# Changing a minibinder against a GIY-YIG domain

The target is a GIY-YIG catalytic domain-containing protein from Actinomycetes.

Target sequence: MTDAAAVARELCGPPTSAADTPTTVPRESGLYAWWAAPGTLPEVSGPAHPTAGGLELIYIGLAQDLRSRVAGNHLRGPTGSSTLRRALVALLMPSEGYTTRWTTDRVVPVDADELRVSEWMQAHLRVTWATHPDPKAVEGEVIAQLAPPLNQLHNKTHPSYRTIKAARAAYRASAGPRPQRTG

Starting binder sequence: PDSVRDFLEELTEEEIKLFEEFLRENGLFDEVMYNRDVYWSFDELNELISKFKRWARRYRRRQ

The predicted pose of the binder on its target:
């Protein structure tokens, strides 16, 4: 079994509720995966979890500190620190009614909606992880093997690629034209 | 692009490997790659991309 195959298998292990990740995810380097029930994300589906029924893979990432990344950047936000959160906001904006605004250079949800995104993730998502001393070395192969729908990097042939790209473009446009101040 | 990840998403797999080599040669690999999902300032991201493009031209001449 290759190093990437072992990581991919471990990522398909027993999932943890997103709400429990601040106390269960270790402070080690590695990869993580996010899971959701089928139909949770509009027009997006992912591969089924092989043993935990009713879950589909949605996203894979890496971190030097898995707890900080999963429970912090992704779960707590802000959306500017998390590609996963940006994809979720983009996909859920029509149904959840998230409002966006410009910072100096970038589009983000308003503060109240940042909290709503975090609450949504706690209610709907599960997490797995695999510790690894050099996660960047295996990331591309793990993504190729598991085919998560929300990953754009290393994933251009995925059937959801264009749907996610379009959603992210609509998200970026949702705050209107950039204000005339210098960035 | 808004982030390093957005920039990487526009690259081929070969170009991603080249960018990673650029980061390693300049001591930037961990700082940049483990923060690739964060919004960067417009100026900082453009400067990084410009440095990479200049480095890549030099790298290819060395080959």
């Amino acid at each position: 079994m290759t190093d990437a195959a072992a990581v991919a298998r471990e990522l398909c292990g027993p999932p943890t509720s997103a709400a429990d990740t601040p106390t269960t995810v270790p402070r080690e380097s590695g990869l993580y995966a996010w899971w959701a029930a089928p139909g949770t994300l509009p027009e997006v589906s992912g591969p089924a979890h092989p043993t935990a029924g009713g879950l589909e893979l949605i996203y894979i990432g890496l971190a030097q500190d898995l707890r900080s990344r999963v429970a912090g950047n992704h779960l707590r936000g802000p959306t500017g620190s998390s590609t996963l959160r940006r994809a979720l906001v983009a996909l859920l904006m029509p149904s959840e009614g998230y409002t966006t605004r410009w910072t100096t250079d970038r589009v983000v949800p308003v503060d109240a909606d940042e909290l709503r995104v975090s609450e949504w993730m706690q209610a709907h998502l599960r997490v797995t992880w695999a510790t690894h001393p050099d996660p960047k070395a295996v990331e591309g192969e793990v993504i190729a093997q598991l085919a998560p729908p929300l990953n754009q990097l290393h994933n251009k042939t995925h059937p959801s690629y264009r749907t996610i790209k379009a959603a992210r473009a609509a998200y970026r446009a949702s705050a209107g034209p950039r204000p005339q101040r210098t960035g | 692009p808004d982030s390093v990840r957005d920039f990487l998403e526009e690259l081929t797999e070969e170009e991603i490997k080249l960018f990673e080599e650029f980061l390693r040669e300049n001591g930037l690999f961990d700082e940049v790659m483990y923060n690739r999902d964060v919004y960067w300032s417009f100026d900082e991201l453009n400067e990084l991309i410009s440095k990479f493009k200049r480095w890549a031209r030099r790298y290819r001449r060395r080959q």

Binding has not been measured; every structure and outcome here is a computed prediction.

## Mutant 1

With asparagine in place of Thr12 and glutamate in place of Asp37, where does the binder land relative to the incumbent, here the starting design?

Prediction: Below it, with no reliable pose. In the incumbent, loop residue Asp37 hydrogen-bonds to the target's Thr83 and, through its backbone, Arg86, while Thr12 only grazes the target's Lys156. Glutamate keeps the charge but may be too long, though either change could be responsible.

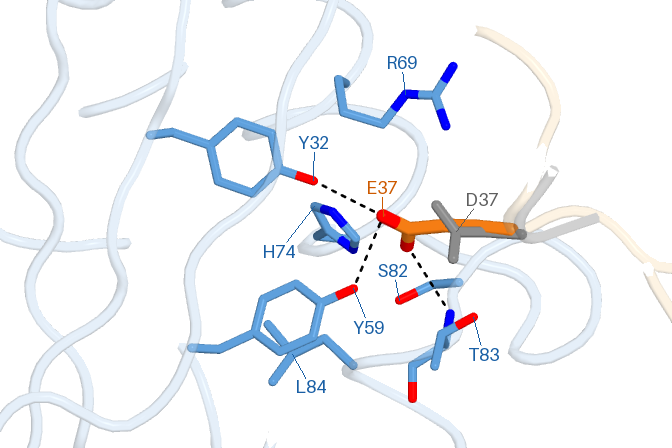
Glutamate in place of Asp37 near Arg69 and Thr83, with the old side chain gray, the new one orange and target residues blue. In every panel, a dashed line is a polar contact in that particular model; the discussion ignores those that don't recur across predictions.

## Mutant 2

Do tryptophan in place of Glu9 and glutamate in place of Phe29 disrupt the binder's association with the target?

Prediction: Yes, severely, leaving the pose uncertain. Glu9, in the first helix, forms a salt bridge with the target's Arg168, which tryptophan cannot do. Phe29, in the third, rests against the target's Lys136. The two effects cannot be separated.

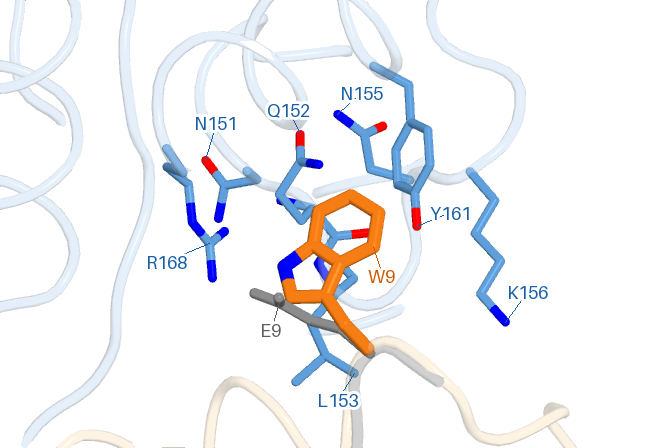
Tryptophan in place of Glu9, overlaid on the earlier pose near target Gln152, Leu153 and Arg168.

## Mutant 3

Would glutamine in place of Asp30 make the binder a stronger or a weaker candidate?

Prediction: Stronger, it seems, and this mutant becomes the incumbent. From the third helix, Asp30 scarcely reaches the target's Gln64, whereas the longer, neutral glutamine hydrogen-bonds to it, a plausible source of the gain. Elsewhere, the binder's Pro1 and Tyr39 gain contacts with the target's Arg106 and Val107, respectively, while Phe29 leaves the target's Lys136.

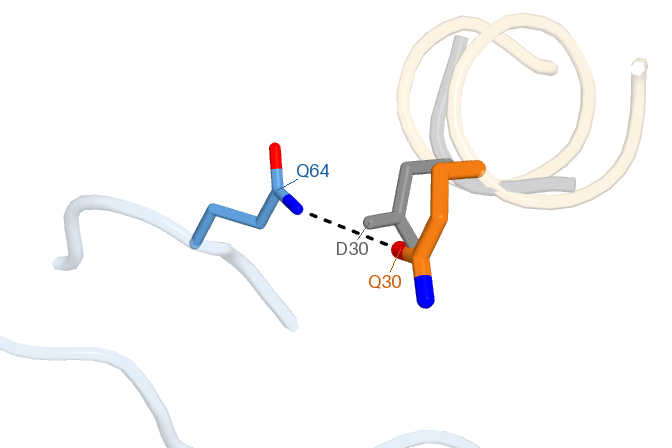
Glutamine in place of Asp30 beside target Gln64.

## Mutant 4

Is valine in place of the binder's Tyr39 likely to strengthen binding?

Prediction: No, it probably weakens it greatly, and no dependable pose emerges. This loop tyrosine lies against the target's Gly80, Arg86, Arg106, Val107 and Val108, and hydrogen-bonds to Tyr171 and the backbones of Gly80 and Val107. Valine, small and lacking a hydroxyl, presumably cannot span that site.

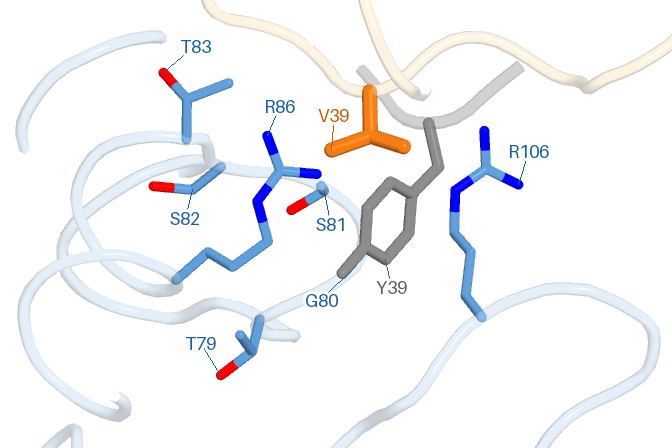
Valine in place of Tyr39 near target Gly80, Arg86 and Arg106.

## Mutant 5

Do isoleucine in place of Asp6 and methionine in place of Leu8 compromise binding relative to the incumbent?

Prediction: Yes, heavily, and the binder cannot be placed with confidence. In its first helix, Asp6 pairs with the target's Arg168 and Leu8 leans on the target's Leu153. Methionine stays hydrophobic while isoleucine removes a charge, so the lost salt bridge is the likelier, but unproven, cause.

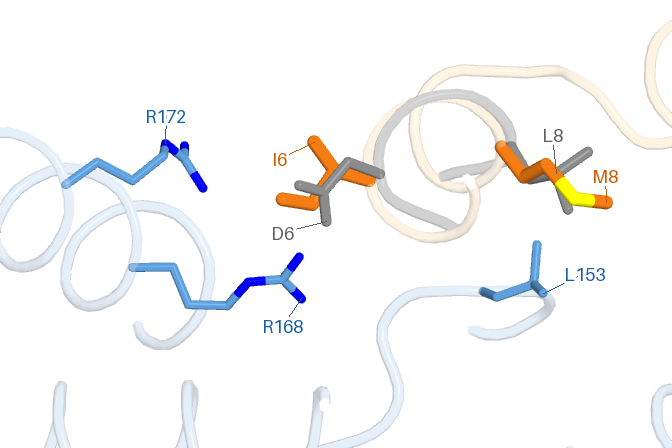
Isoleucine in place of Asp6 and methionine in place of Leu8, overlaid on the earlier pose near target Leu153 and Arg168.

## Mutant 6

What does threonine in place of the binder's Glu9 do to predicted affinity?

Prediction: Reduces it sharply, with no trustworthy pose. Glu9 lies along the target's Gln152 and Leu153 and pairs with Arg168. Threonine is shorter, neutral and less suited to helices. Like tryptophan in mutant 2, it lacks a carboxylate, suggesting that the acid matters.

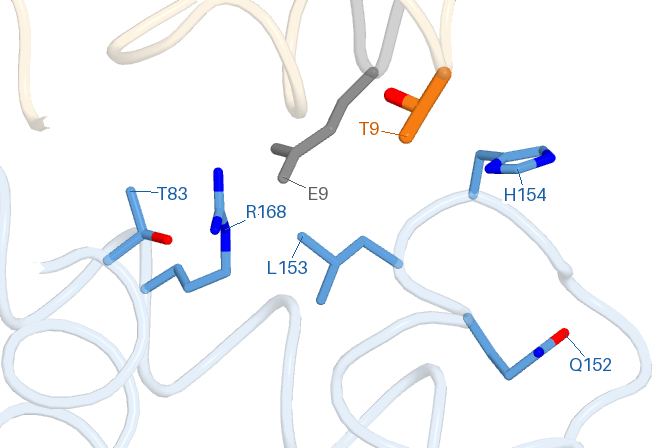
Threonine in place of Glu9 near target Gln152, Leu153 and Arg168.

## Mutant 7

With leucine in place of Tyr39, where does the binder land relative to the incumbent?

Prediction: Far below it, its position unresolved. Leucine is larger than valine but still offers no flat ring to lay against the target's Arg86 and Arg106, and no hydroxyl. Together, the two mutants suggest that hydrophobicity alone is insufficient here.

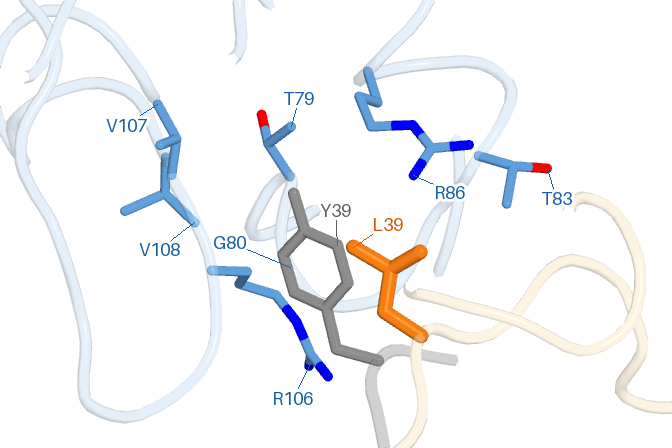
Leucine in place of Tyr39 near target Arg86, Arg106 and Val107.

## Mutant 8

Do leucine in place of Glu20 and asparagine in place of Arg36 disrupt the binder's association with the target?

Prediction: Yes, badly, and no convincing pose remains. Glu20, in the second helix, pairs with the target's Lys136. Loop residue Arg36 pairs with the target's Glu139 and touches Leu62. Removing both salt bridges may outweigh any relief of repulsion between Arg36 and Lys136, but neither change is tested alone.

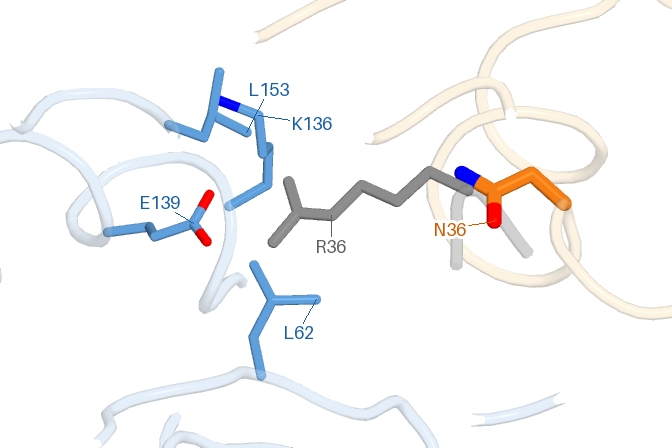
Asparagine in place of Arg36, overlaid on the earlier pose near target Leu62, Lys136 and Glu139.

## Mutant 9

Would aspartate in place of Trp40 make the binder a stronger or a weaker candidate?

Prediction: Much weaker, it seems, with the pose in doubt. Trp40 hydrogen-bonds to the target's Arg106 through its backbone, which aspartate could also do, so the contacts do not explain this. The large ring may support the binder's own loop.

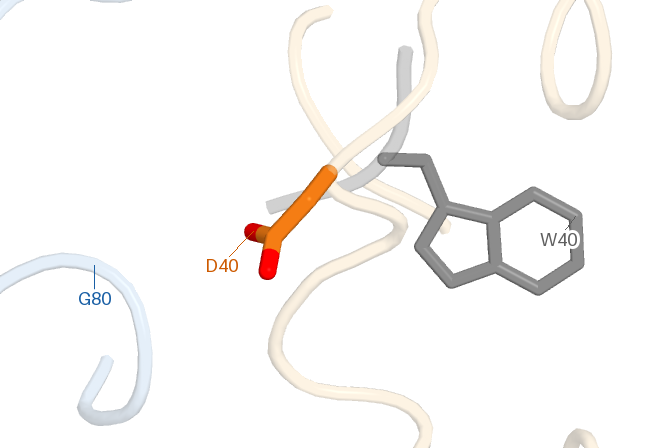
Aspartate in place of Trp40, overlaid on the earlier pose near target Gly80.

## Mutant 10

Is arginine in place of the binder's Glu10 likely to strengthen binding?

Prediction: No, it probably weakens it greatly, and the pose is unreliable. Glu10, in the first helix, only brushes the target's Lys156, so little direct contact is at stake. With the target's Lys165 also nearby, reversing the charge may turn attraction into repulsion.

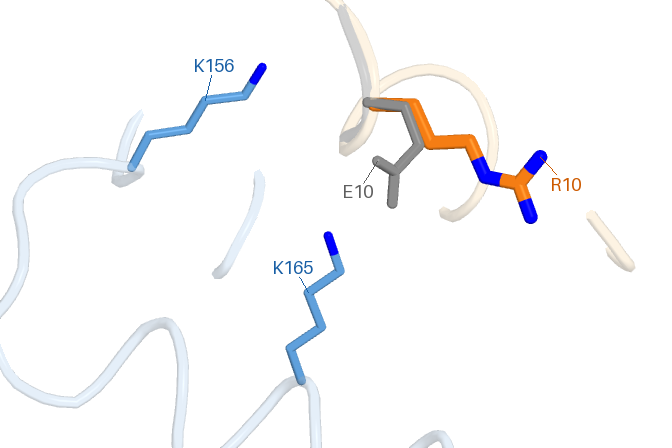
Arginine in place of Glu10, overlaid on the earlier pose near target Lys156 and Lys165.

## Mutant 11

Do threonine in place of Ser3 and arginine in place of Phe42 compromise binding relative to the incumbent?

Prediction: No, they improve it, and both are carried forward. Thr3, like the serine, just skims the target's Arg86. In the fourth helix, Phe42 rests on the target's Asp105 and bonds to it through the main chain. Arg42 hydrogen-bonds to Asp105's backbone and lies against the target's Arg106, despite like charges there and at Arg178. Elsewhere, Phe29 regains its contact and Pro1 loses its bond. Neither change can be credited alone.

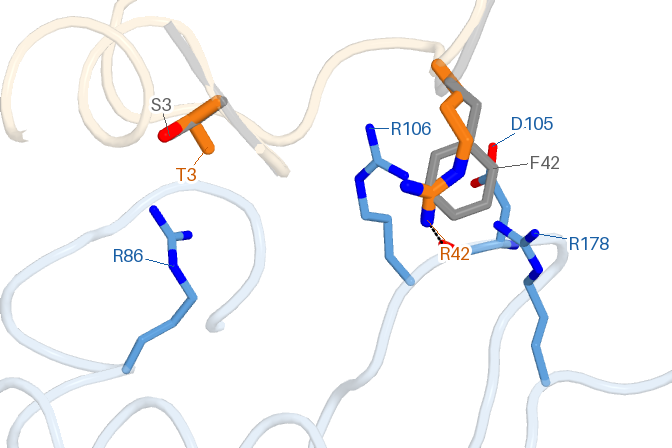
Arginine in place of Phe42 and threonine in place of Ser3 near target Arg86, Asp105, Arg106 and Arg178.

## Mutant 12

What do threonine in place of the binder's Tyr34 and serine in place of its Arg42 do to predicted affinity?

Prediction: Reduce it steeply, leaving no credible pose. Tyr34, in the third helix, covers the target's Leu62, Ala63, Gln64 and Pro135, while Arg42 reaches the target's Asp105 and Arg106. Both replacements are much smaller, so lost contact at either site could be the cause.

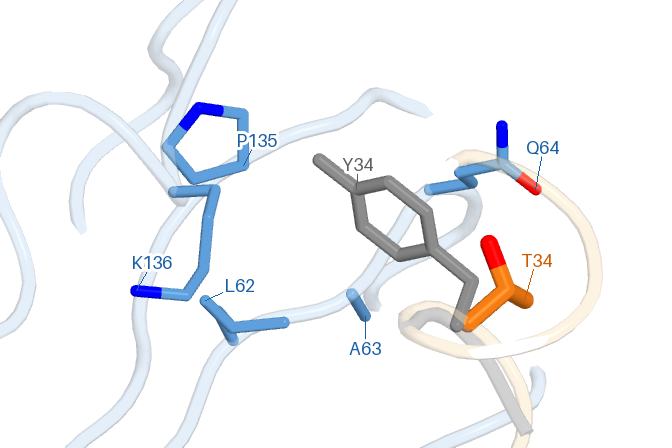
Threonine in place of Tyr34, overlaid on the earlier pose near target Leu62, Gln64 and Pro135.

## Mutant 13

With tryptophan in place of Asp2, where does the binder land relative to the incumbent?

Prediction: Below it. Asp2, in the opening loop, forms a salt bridge with the target's Arg106. Tryptophan keeps the backbone hydrogen bond to that arginine and spreads across the target's Trp102, Arg106, Val107 and Arg172. The broader contact apparently fails to repay the lost charge pairing.

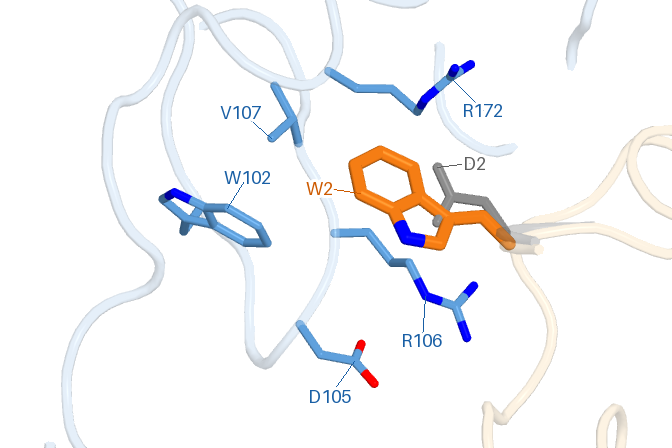
Tryptophan in place of Asp2 near target Trp102, Arg106, Val107 and Arg172.

## Mutant 14

Do valine in place of Glu10 and alanine in place of Tyr34 disrupt the binder's association with the target?

Prediction: Yes, severely, with no secure placement. Valine removes an acid near the target's Lys156 and Lys165, and alanine removes the ring covering the target's Leu62 and Pro135. This echoes mutants 10 and 12, although Tyr34 is never changed alone.

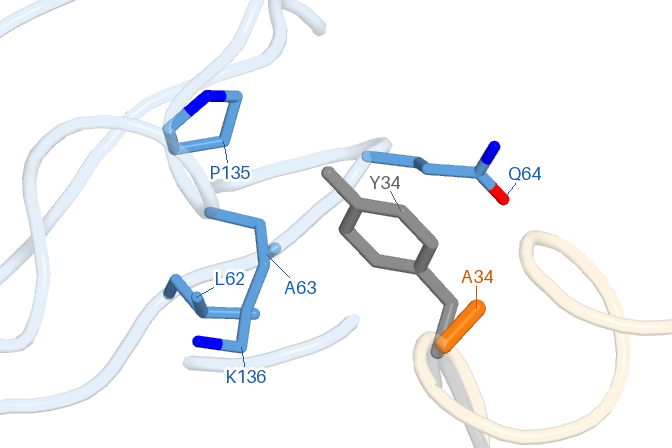
Alanine in place of Tyr34, overlaid on the earlier pose near target Leu62, Gln64 and Pro135.

## Mutant 15

Would glutamine in place of Arg5 make the binder a stronger or a weaker candidate?

Prediction: Stronger, it seems, so this becomes the incumbent. Arg5, in the first helix, presses on the target's Thr83; glutamine only lightly touches Tyr59, Thr83 and Leu153. The binder's Asp37 now bonds to Thr83's backbone instead of its side chain, Tyr34 gains a bond to the backbone of the target's Lys136, and Arg36 leaves the target's Leu62. Shedding bulk and positive charge may let neighbors settle better.

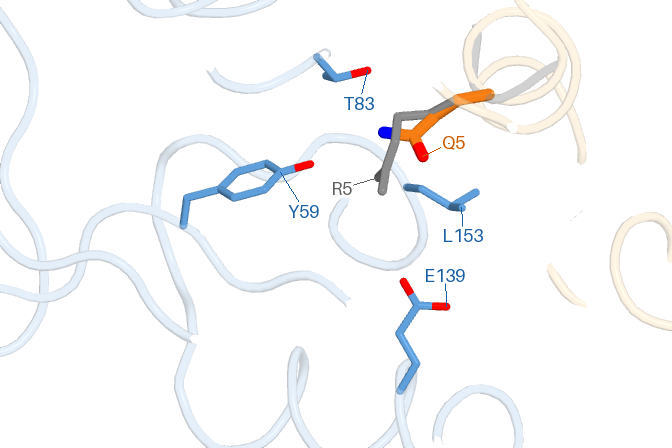
Glutamine in place of Arg5 near target Tyr59, Thr83 and Leu153.

## Mutant 16

Is phenylalanine in place of the binder's Asp6 likely to strengthen binding?

Prediction: No, it probably weakens it greatly, and the pose becomes doubtful. Phenylalanine cannot keep the salt bridge with the target's Arg168. This lone change supports the suspicion from mutant 5 that the position needs an acid rather than hydrophobic bulk.

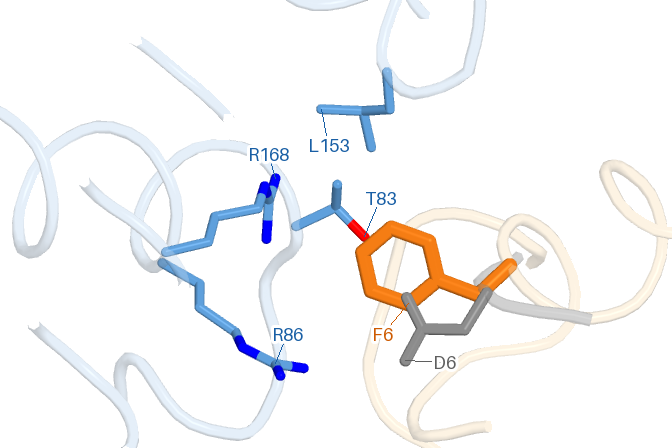
Phenylalanine in place of Asp6 near target Arg86, Leu153 and Arg168.

## Mutant 17

Do valine in place of Thr3 and aspartate in place of Glu13 compromise binding relative to the incumbent?

Prediction: Yes, heavily, with no reliable pose. Glu13, in the second helix, rests against and hydrogen-bonds to the target's His154, and aspartate may fall short. Thr3 hardly meets the target's Arg86, but its hydroxyl could help start the binder's first helix. Either loss might matter.

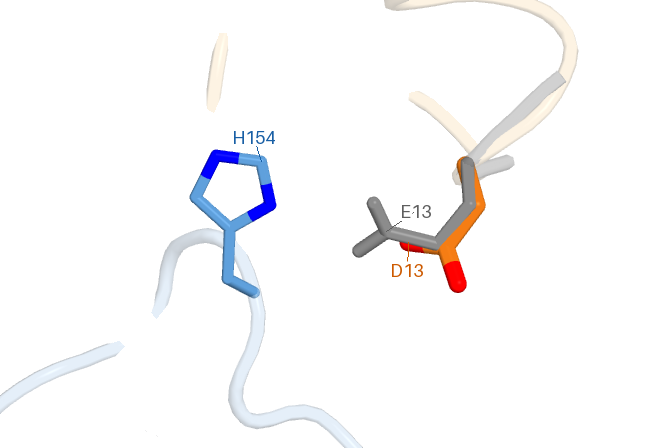
Aspartate in place of Glu13, overlaid on the earlier pose beside target His154.

## Mutant 18

What does proline in place of the binder's Ser41 do to predicted affinity?

Prediction: Leaves it about the same, so the incumbent stays. Both residues make only glancing contact with the target's Arg106, and the loop appears to accommodate proline's rigid backbone.

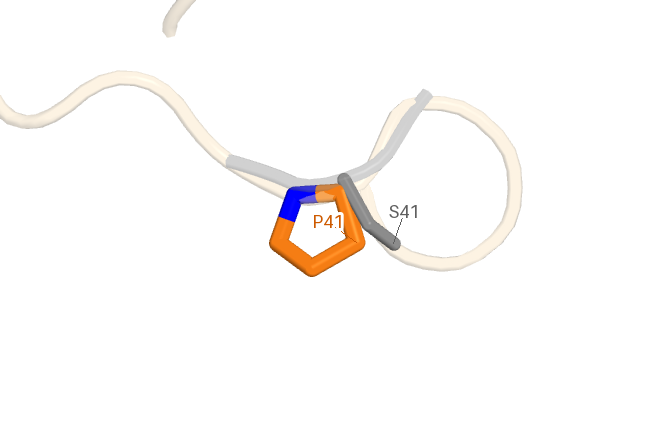
Close-up of proline in place of Ser41, with no target residue near enough to draw.

## What the predictions favor

The best design is mutant 15, carrying Thr3, Gln5, Gln30 and Arg42. It is predicted to bind far better than the start, with a confidently modelled interface.

Final binder sequence: PDTVQDFLEELTEEEIKLFEEFLRENGLFQEVMYNRDVYWSRDELNELISKFKRWARRYRRRQ

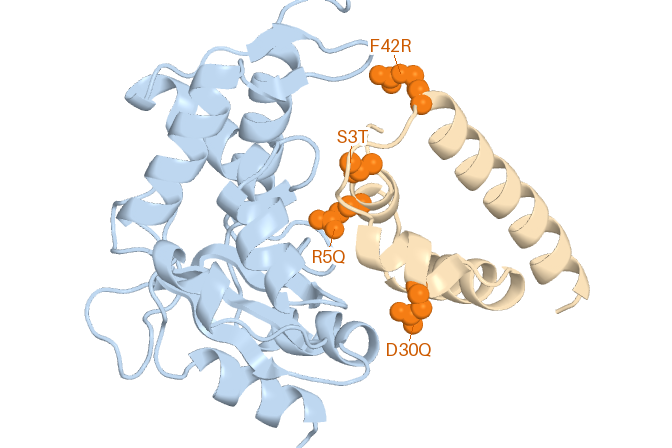
The whole final complex, with the target pale blue, the binder pale orange and side chains that differ from the start as orange spheres.

The predictions favor acids facing the target's basic residues: Asp2 by Arg106 and Arg172, Asp6 and Glu9 by Arg168, and Glu10 near Lys156. They favor tyrosine at binder position 39 and tryptophan at 40, with glutamine at 30 to reach the target's Gln64 and at 5 instead of arginine.

Evidence from paired changes is less certain. It supports keeping the binder's Tyr34 over the target's Leu62 and Pro135, Glu13 at His154, Glu20 at Lys136, Arg36 at Glu139 and Asp37 at Thr83, and adopting Thr3 with Arg42. Binder position 41 accepts serine or proline.

On these predictions, avoid trading salt bridges for hydrophobic bulk, shrinking the interface aromatics to small or aliphatic side chains, or putting positive charge at binder position 10.